The target is the pentacotripeptide-repeat region of a PRORP domain-containing protein from wheat (Triticum aestivum).

Target sequence: MMEHNGLTPDEQSYTVLTGALCKAGRREEAYSFLVRKGVPLTKIQYTTLIDGFSKAGNSDIAAALIESMVSEGCTPDKYTYSVLLHALCKQKKLREAFPILDQMTQRGIKCTTVAYTTLMNEMLREGKEDRAKRMFDEMVS

Starting nanobody, numbered sequentially along the chain: EVQLVESGGGLVQTGDSLRLSCAASGSNFSYGTFAWFRQAPGKQRELVARVLIFGITKYADFAKVRFTISRDTAKQTVYLQMSSLRPEDTAVYYCAVNYYLQEYWGQGTQVTVSS

Modelled complex:
Amino acid sequence: MMEHNGLTPDEQSYTVLTGALCKAGRREEAYSFLVRKGVPLTKIQYTTLIDGFSKAGNSDIAAALIESMVSEGCTPDKYTYSVLLHALCKQKKLREAFPILDQMTQRGIKCTTVAYTTLMNEMLREGKEDRAKRMFDEMVS
Amino acid sequence: EVQLVESGGGLVQTGDSLRLSCAASGSNFSYGTFAWFRQAPGKQRELVARVLIFGITKYADFAKVRFTISRDTAKQTVYLQMSSLRPEDTAVYYCAVNYYLQEYWGQGTQVTVSS
């Protein structure tokens, strides 16, 4: 049962609790609980928190959680970055989104087509056509 | 525009205490992730301590007992309280902050511990 998400039974229980606390709007408690208990957060637990904060409009907190993820030796993947990028685009925070995209490119991680399209549309709305063209080139390469 | 300014370094004796400060400006770092690193001559830069969101702190093994990282969010300042200093703590100490996955560094402050 736990095999296809790569978690032990104890870790799956913590993941379920994290999800429940996030749905209840208690996202800070979920993070603090996991850290205080001395249990290392899994990639799935981090991504659940990052998604929760991103969708709540707390993109600065979501970005800080990715930093915590890296500092603990847990490597962010395409989905982790995409969740943050999408939230930043919805909030029209291009200044913050562009360096994240650059970092993904340097690491060889491609955004999803949806994330690229969202960023390109927002850049065009802001009159940043050169940056939008650069993103298109990255998407089709 | 983003600036990190370290202070509080100097020459001290073995057994002394020292408090380093790092003032950050140029953005709102309320949820920034701050860290102290150090680099001794001829050695690689190594993490000393990190303060994460919601007050969570992490320490390198050598620092767990003798060093304390803290922050004053209102002043956008992070501190490193160093106690029971030893000659092997001699290094340039650097402050760093991560903000939206960009890493910013200070210029460093020299700490020298004589025997």
């Amino acid at each position: 049962m736990m095999e296809h998400n790569g978690l032990t039974p104890d870790e799956q229980s913590y993941t379920v609790l994290t999800g429940a606390l996030c749905k209840a709007g208690r996202r800070e408690e979920a993070y603090s609980f996991l850290v205080r208990k001395g249990v290392p957060l899994t990639k799935i637990q981090y991504t659940t928190l990052i998604d929760g904060f991103s969708k709540a409009g707390n993109s600065d907190i979501a970005a800080a959680l990715i930093e915590s993820m890296v500092s603990e030796g847990c490597t962010p993947d395409k989905y982790t970055y995409s969740v943050l990028l999408h939230a930043l685009c919805k909030q029209k925070k291009l200044r913050e989104a562009f360096p994240i995209l650059d970092q993904m490119t340097q690491r060889g991680i491609k955004c999803t087509t949806v994330a690229y399209t969202t960023l390109m549309n927002e850049m065009l709305r802001e009159g940043k056509e050169d940056r939008a063209k650069r993103m298109f080139d990255e998407m089709v390469s | 525009e983003v600036q990190l300014v370290e202070s509080g370094g100097g020459l001290v004796q073995t057994g002394d205490s020292l408090r380093l400060s790092c003032a950050a400006s140029g953005s709102n770092f309320s949820y920034g992730t701050f860290a102290w690193f150090r680099q001794a001559p001829g050695k690689q830069r190594e993490l000393v301590a990190r303060v994460l969101i919601f007050g969570i702190t992490k320490y390198a093994d050598f620092a767990k007992v003798r060093f304390t990282i803290s922050r004053d969010t209102a002043k956008q300042t992070v501190y490193l309280q160093m106690s029971s200093l030893r000659p092997e703590d001699t290094a340039v100490y650097y402050c760093a902050v991560n903000y939206y996955l960009q890493e910013y560094w200070g210029q460093g402050t020299q700490v020298t511990v004589s025997s």

Every structure and every change in binding described here is a computational prediction, unconfirmed by measurement.

The first trial puts glycine in place of Tyr100 and tyrosine in place of Leu101, both in the nanobody's CDR3, and modelled binding falls far below that of the starting design. Tyr100 originally lies against the target's Ser59, Asp60, Ala63, Leu88, Glu96 and Ile100, while Leu101 meets Ile66, Glu67, Tyr81 and Ile100. The variant cannot be placed reliably on the target. Losing one ring and crowding in another could each do harm, and the starting design remains the incumbent.

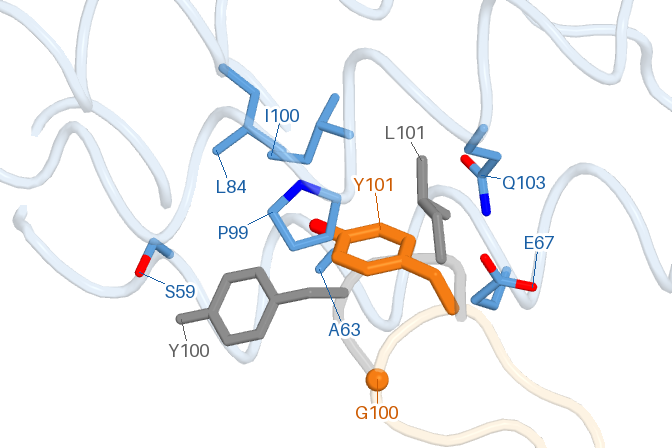
Glycine in place of Tyr100 and tyrosine in place of Leu101 near the target's Ser59, Ala63, Glu67 and Ile100, with old side chains gray, new ones orange and target residues blue. The close-ups each come from a single predicted structure, whose polar contacts are dashed; the text follows the consensus of the predictions, so the two can differ.

For aspartate in place of the binder's Tyr31 together with leucine in place of Thr33, both in CDR1, the model expects binding to fall. Leu33 makes fuller contact with the target's Ala64 and Glu67 than threonine does. Asp31, however, replaces a ring resting on the target's Asp60 and Ile61 with a negative charge close to Asp60. Repulsion is a plausible cause, though neither substitution is isolated, and both are discarded.

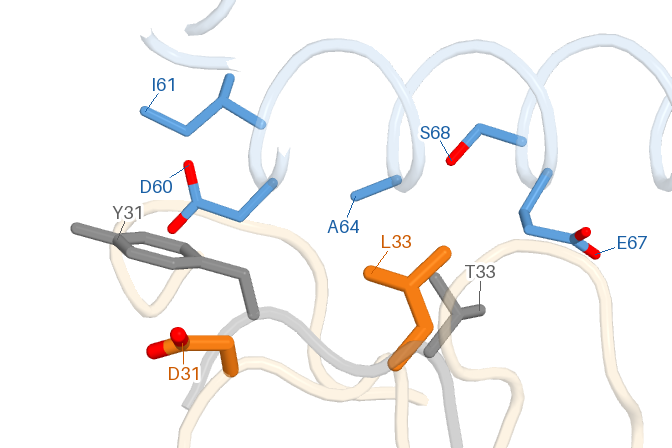
Aspartate in place of Tyr31 and leucine in place of Thr33, with the target's Asp60, Ile61, Ala64 and Glu67.

Compared with the incumbent, the binder with asparagine in place of Tyr31 shows a predicted gain in affinity. Asn31 preserves the contacts with the target's Asp60 and Ile61 and adds a hydrogen bond to Asp60, which a neutral amide can donate without bringing like charges together. This apparently outweighs two losses elsewhere: Ile53 leaves the target's Ala64, and Tyr100 gives up a hydrogen bond to the target's Ser59. Asn31 is carried forward.

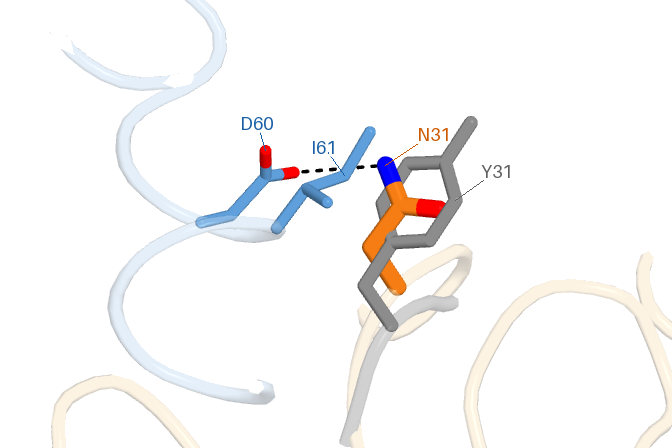
Asparagine in place of Tyr31, beside the target's Asp60 and Ile61.

Against this new incumbent, asparagine in place of Tyr100 likely loses on binding by a wide margin. The tyrosine covers the target's Ser59, Asp60, Ala63, Leu88 and Glu96 and hydrogen-bonds to the backbone of Asp60, whereas asparagine only grazes Asp60, Ala63 and Pro99. The short amide seems unable to span this surface, and Tyr100 stays.

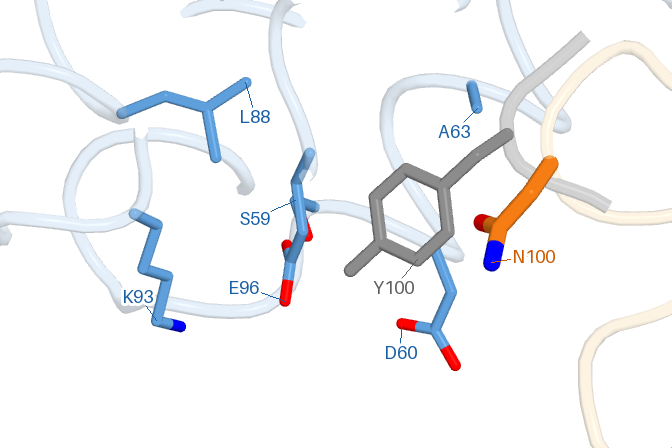
Asparagine in place of Tyr100, with the target's Ser59, Asp60, Ala63, Leu88 and Glu96.

With arginine in place of Gln102 in CDR3, predicted affinity holds about steady. Either side chain rests on the target's Pro99, and the added positive charge forms no salt bridge, which may explain the indifference. The incumbent keeps its glutamine.

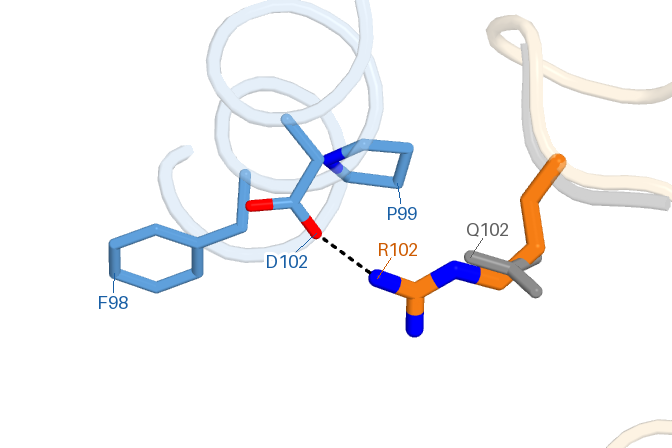
Arginine in place of Gln102, near the target's Phe98, Pro99 and Asp102.

Putting lysine in place of Tyr100 loosens the incumbent's modelled grip. Lysine retains contact with the target's Asp60 and forms a salt bridge with Glu96, but abandons Ser59, Ala63, Leu88 and the backbone hydrogen bond. The loss is smaller than with asparagine, suggesting that length and charge recover part of what the broad ring supplies. Lysine is not adopted.

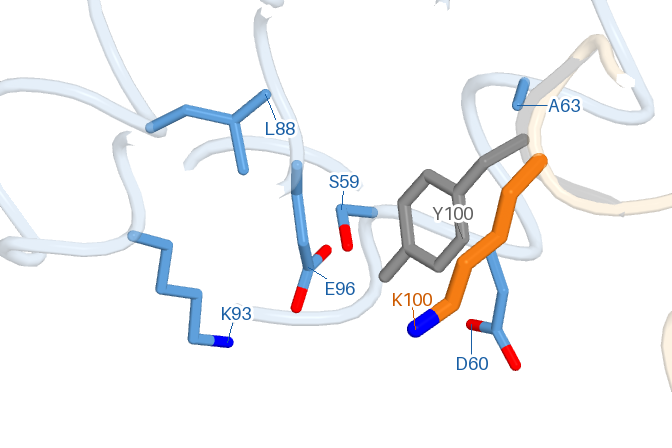
Lysine in place of Tyr100, with the target's Asp60, Ala63, Leu88 and Glu96.

According to the model, proline in place of Ile53 in CDR2 moves binding upward from the incumbent's level. Isoleucine touches the target's Tyr31 and Leu65, while proline sits against Ala64 instead. That exchange alone does not explain the gain, though proline's restricted backbone may steady the loop in a suitable shape. Pro53 joins Asn31 in the incumbent.

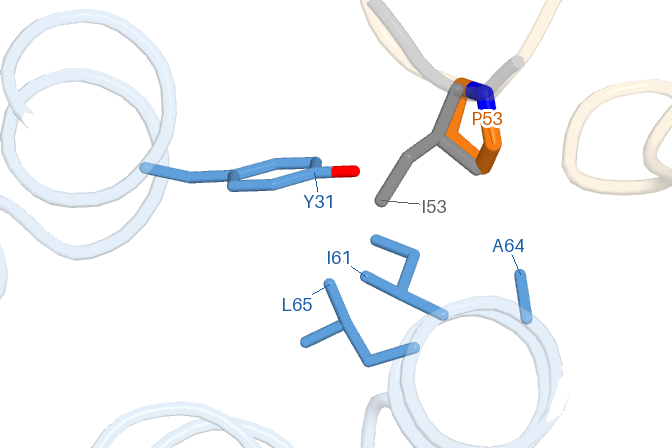
Proline in place of Ile53, among the target's Tyr31, Ile61, Ala64 and Leu65.

For glutamine in place of Ile56, also in CDR2, the model expects weaker binding. Isoleucine lies against the target's Tyr31 and Val35; glutamine keeps the valine contact but trades packing on the tyrosine for a hydrogen bond to it. A polar group must shed water to enter an interface, and this bond may not repay that cost. Ile56 is retained.

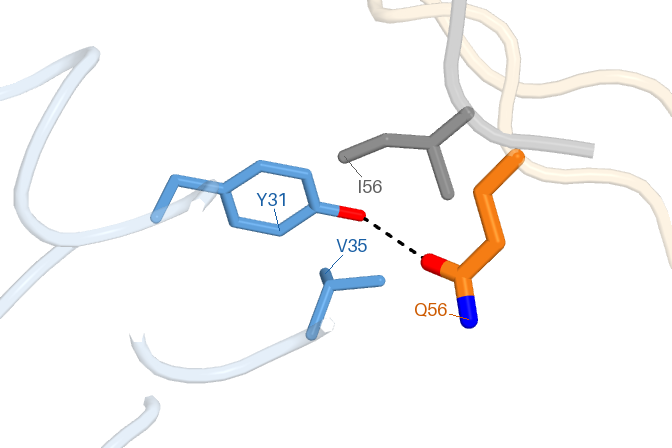
Glutamine in place of Ile56, beside the target's Tyr31 and Val35.

Relative to the incumbent, the binder with methionine in place of Leu52 shows essentially no change in predicted affinity. Both of these CDR2 side chains only brush the target's Tyr31 and Ser68, so the exchange probably has little to act on. Leu52 stays.

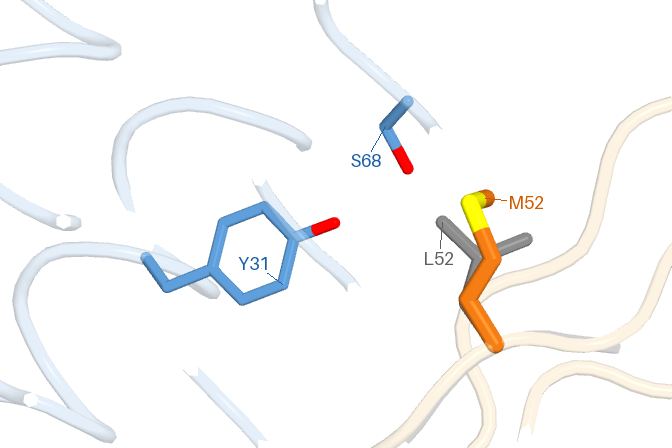
Methionine in place of Leu52, near the target's Tyr31 and Ser68.

Tryptophan in place of Asn31, combined with alanine in place of Tyr99 in CDR3, likely loses heavily to the incumbent on binding. No dependable bound structure emerges, so new contacts cannot be read. The pair removes Asn31's hydrogen bond to the target's Asp60, puts a bulky ring there, and strips away a tyrosine in light contact with Asp60 and Glu67. Their separate effects are unknown, and neither is kept.

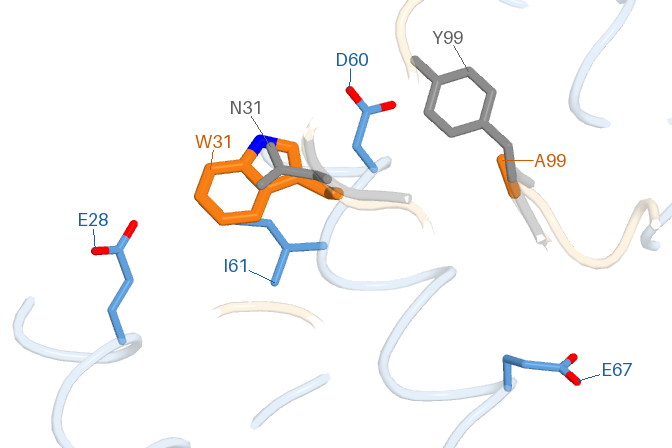
Tryptophan in place of Asn31 and alanine in place of Tyr99, with the target's Glu28, Asp60, Ile61 and Glu67.

With aspartate in place of Leu52, computed affinity stays about level. Aspartate turns a marginal contact with the target's Tyr31 into a hydrogen bond, and the binder's Arg50 gains a salt bridge with the target's Glu67. These additions bring no evident benefit, perhaps because such polar groups are served equally well by water. The incumbent is unchanged.

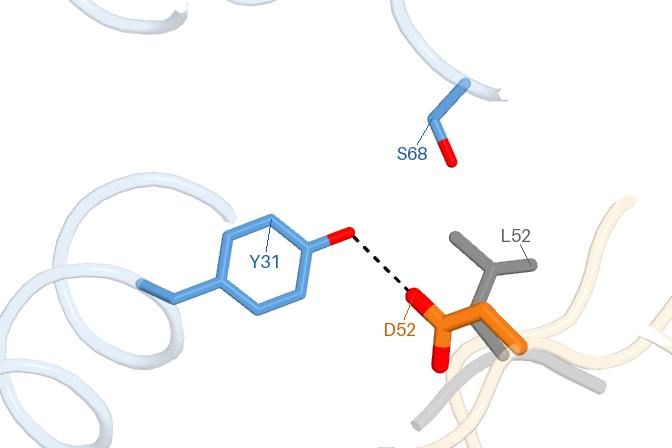
Aspartate in place of Leu52, near the target's Tyr31 and Ser68.

Introducing arginine in place of Phe54 in CDR2 greatly loosens the predicted grip. Phenylalanine nestles among the target's Glu28, Tyr31, Phe53 and Ile61, whereas the arginine variant finds no convincing position on the target. Despite the glutamate, this site is mostly aromatic and aliphatic, and probably accommodates a charge poorly. Phe54 is kept.

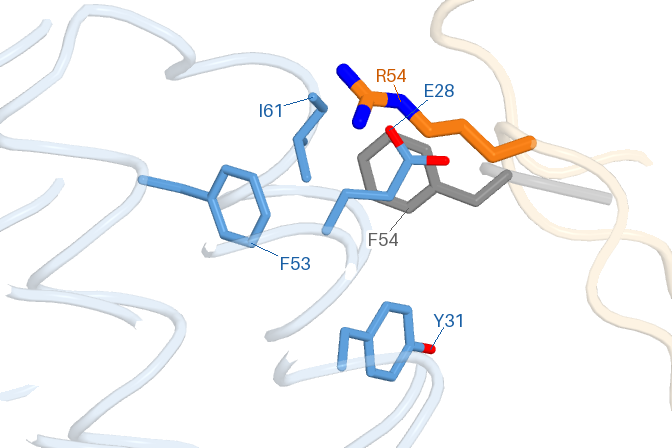
Arginine in place of Phe54, laid onto the earlier design's pose, with the target's Glu28, Tyr31, Phe53 and Ile61.

Asparagine in place of Tyr100, tried now on the incumbent containing Pro53, sends modelled binding sharply downward. Of the tyrosine's target partners only Asp60 remains, and the backbone hydrogen bond is gone. The need for a broad side chain appears to persist with the altered CDR2, and Tyr100 again stays.

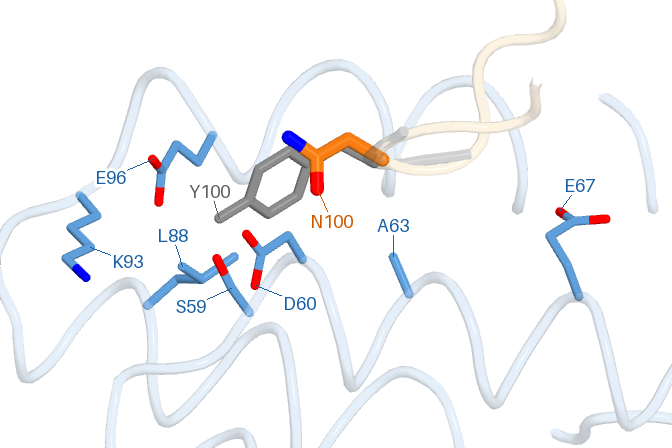
Asparagine in place of Tyr100, with the target's Ser59, Asp60, Ala63, Glu67, Leu88 and Glu96.

For tryptophan in place of Phe54 together with phenylalanine in place of Leu101, the model expects a steep fall in binding. Trp54 meets the same target residues as Phe54. Phe101 reaches the target's Tyr81 and Pro99, but loses Ala63 and the hydrogen bond from its own backbone to Glu67. The larger rings may fit less well, although the loss cannot be assigned to either one. Both are set aside.

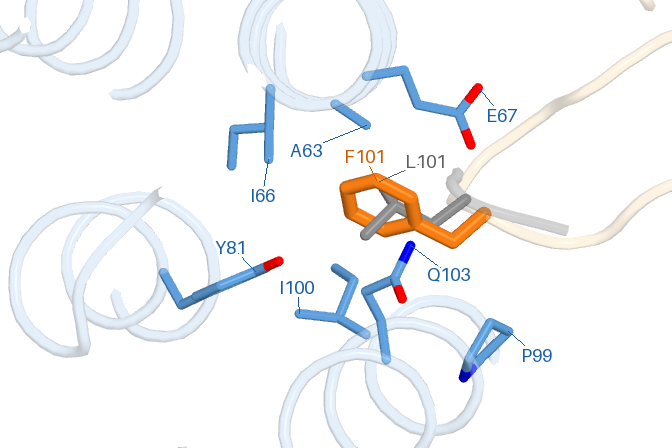
Phenylalanine in place of Leu101, among the target's Ala63, Ile66, Glu67, Tyr81, Pro99 and Ile100.

Compared with the incumbent, the binder with histidine in place of Gly32 and asparagine in place of Thr33 gains predicted affinity. In CDR1, His32 leans on the target's Asp60, where glycine has no stable contact. Threonine only skims the target's Ala64 and Glu67, while Asn33 rests on Ala64 and hydrogen-bonds to its backbone, to Glu67 and to Ser68. In CDR3, Tyr99 gains a hydrogen bond to the target's Glu96, while Tyr100 loses its bond to the Asp60 backbone. The richer polar network plausibly explains the gain, which belongs to the pair, and both are kept.

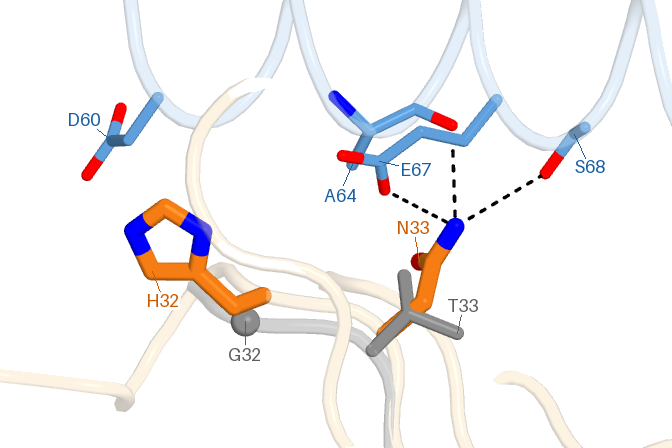
Histidine in place of Gly32 and asparagine in place of Thr33, with the target's Asp60, Ala64, Glu67 and Ser68.

The best design overall carries Asn31, His32, Asn33 and Pro53. It has a confidently modelled interface and is predicted to bind far better than the starting nanobody.

Final sequence: EVQLVESGGGLVQTGDSLRLSCAASGSNFSNHNFAWFRQAPGKQRELVARVLPFGITKYADFAKVRFTISRDTAKQTVYLQMSSLRPEDTAVYYCAVNYYLQEYWGQGTQVTVSS

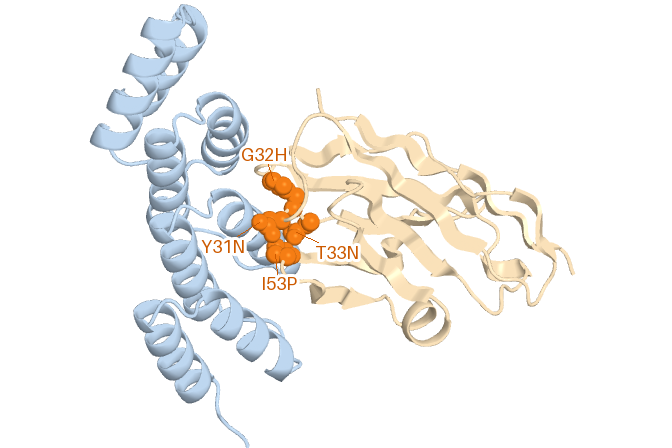
The whole final complex, with the target pale blue, the binder pale orange and the side chains that differ from the start as orange spheres.

Against this target, the predictions favor an interface carried by the binder's Phe54 and Tyr100, with polar support from CDR1. Position 54 suits phenylalanine, seated among the target's Tyr31, Phe53 and Ile61, and position 100 suits a tyrosine spanning Asp60, Ala63, Leu88 and Glu96. Leu101 adds packing on the target's Ile66 and Ile100 and a backbone hydrogen bond to Glu67. CDR2 does best with proline at 53 and nonpolar isoleucine at 56, and its Lys58, never varied, pairs with the target's Glu72. Facing the acidic Asp60 and Glu67 of the target, CDR1 benefits from hydrogen-bond donors: asparagine at 31, and histidine with asparagine at 32 and 33. Positions 52 and 102 tolerate the substitutions tried without profiting from them.

The predictions argue against arginine at 54, glutamine at 56 and asparagine or lysine at 100. Aspartate or tryptophan at 31, tryptophan at 54 and aromatic rings at 101 also warrant caution, though each is seen only alongside another substitution. A new hydrogen bond or salt bridge appears most useful when existing packing survives, and even then it does not guarantee a predicted gain.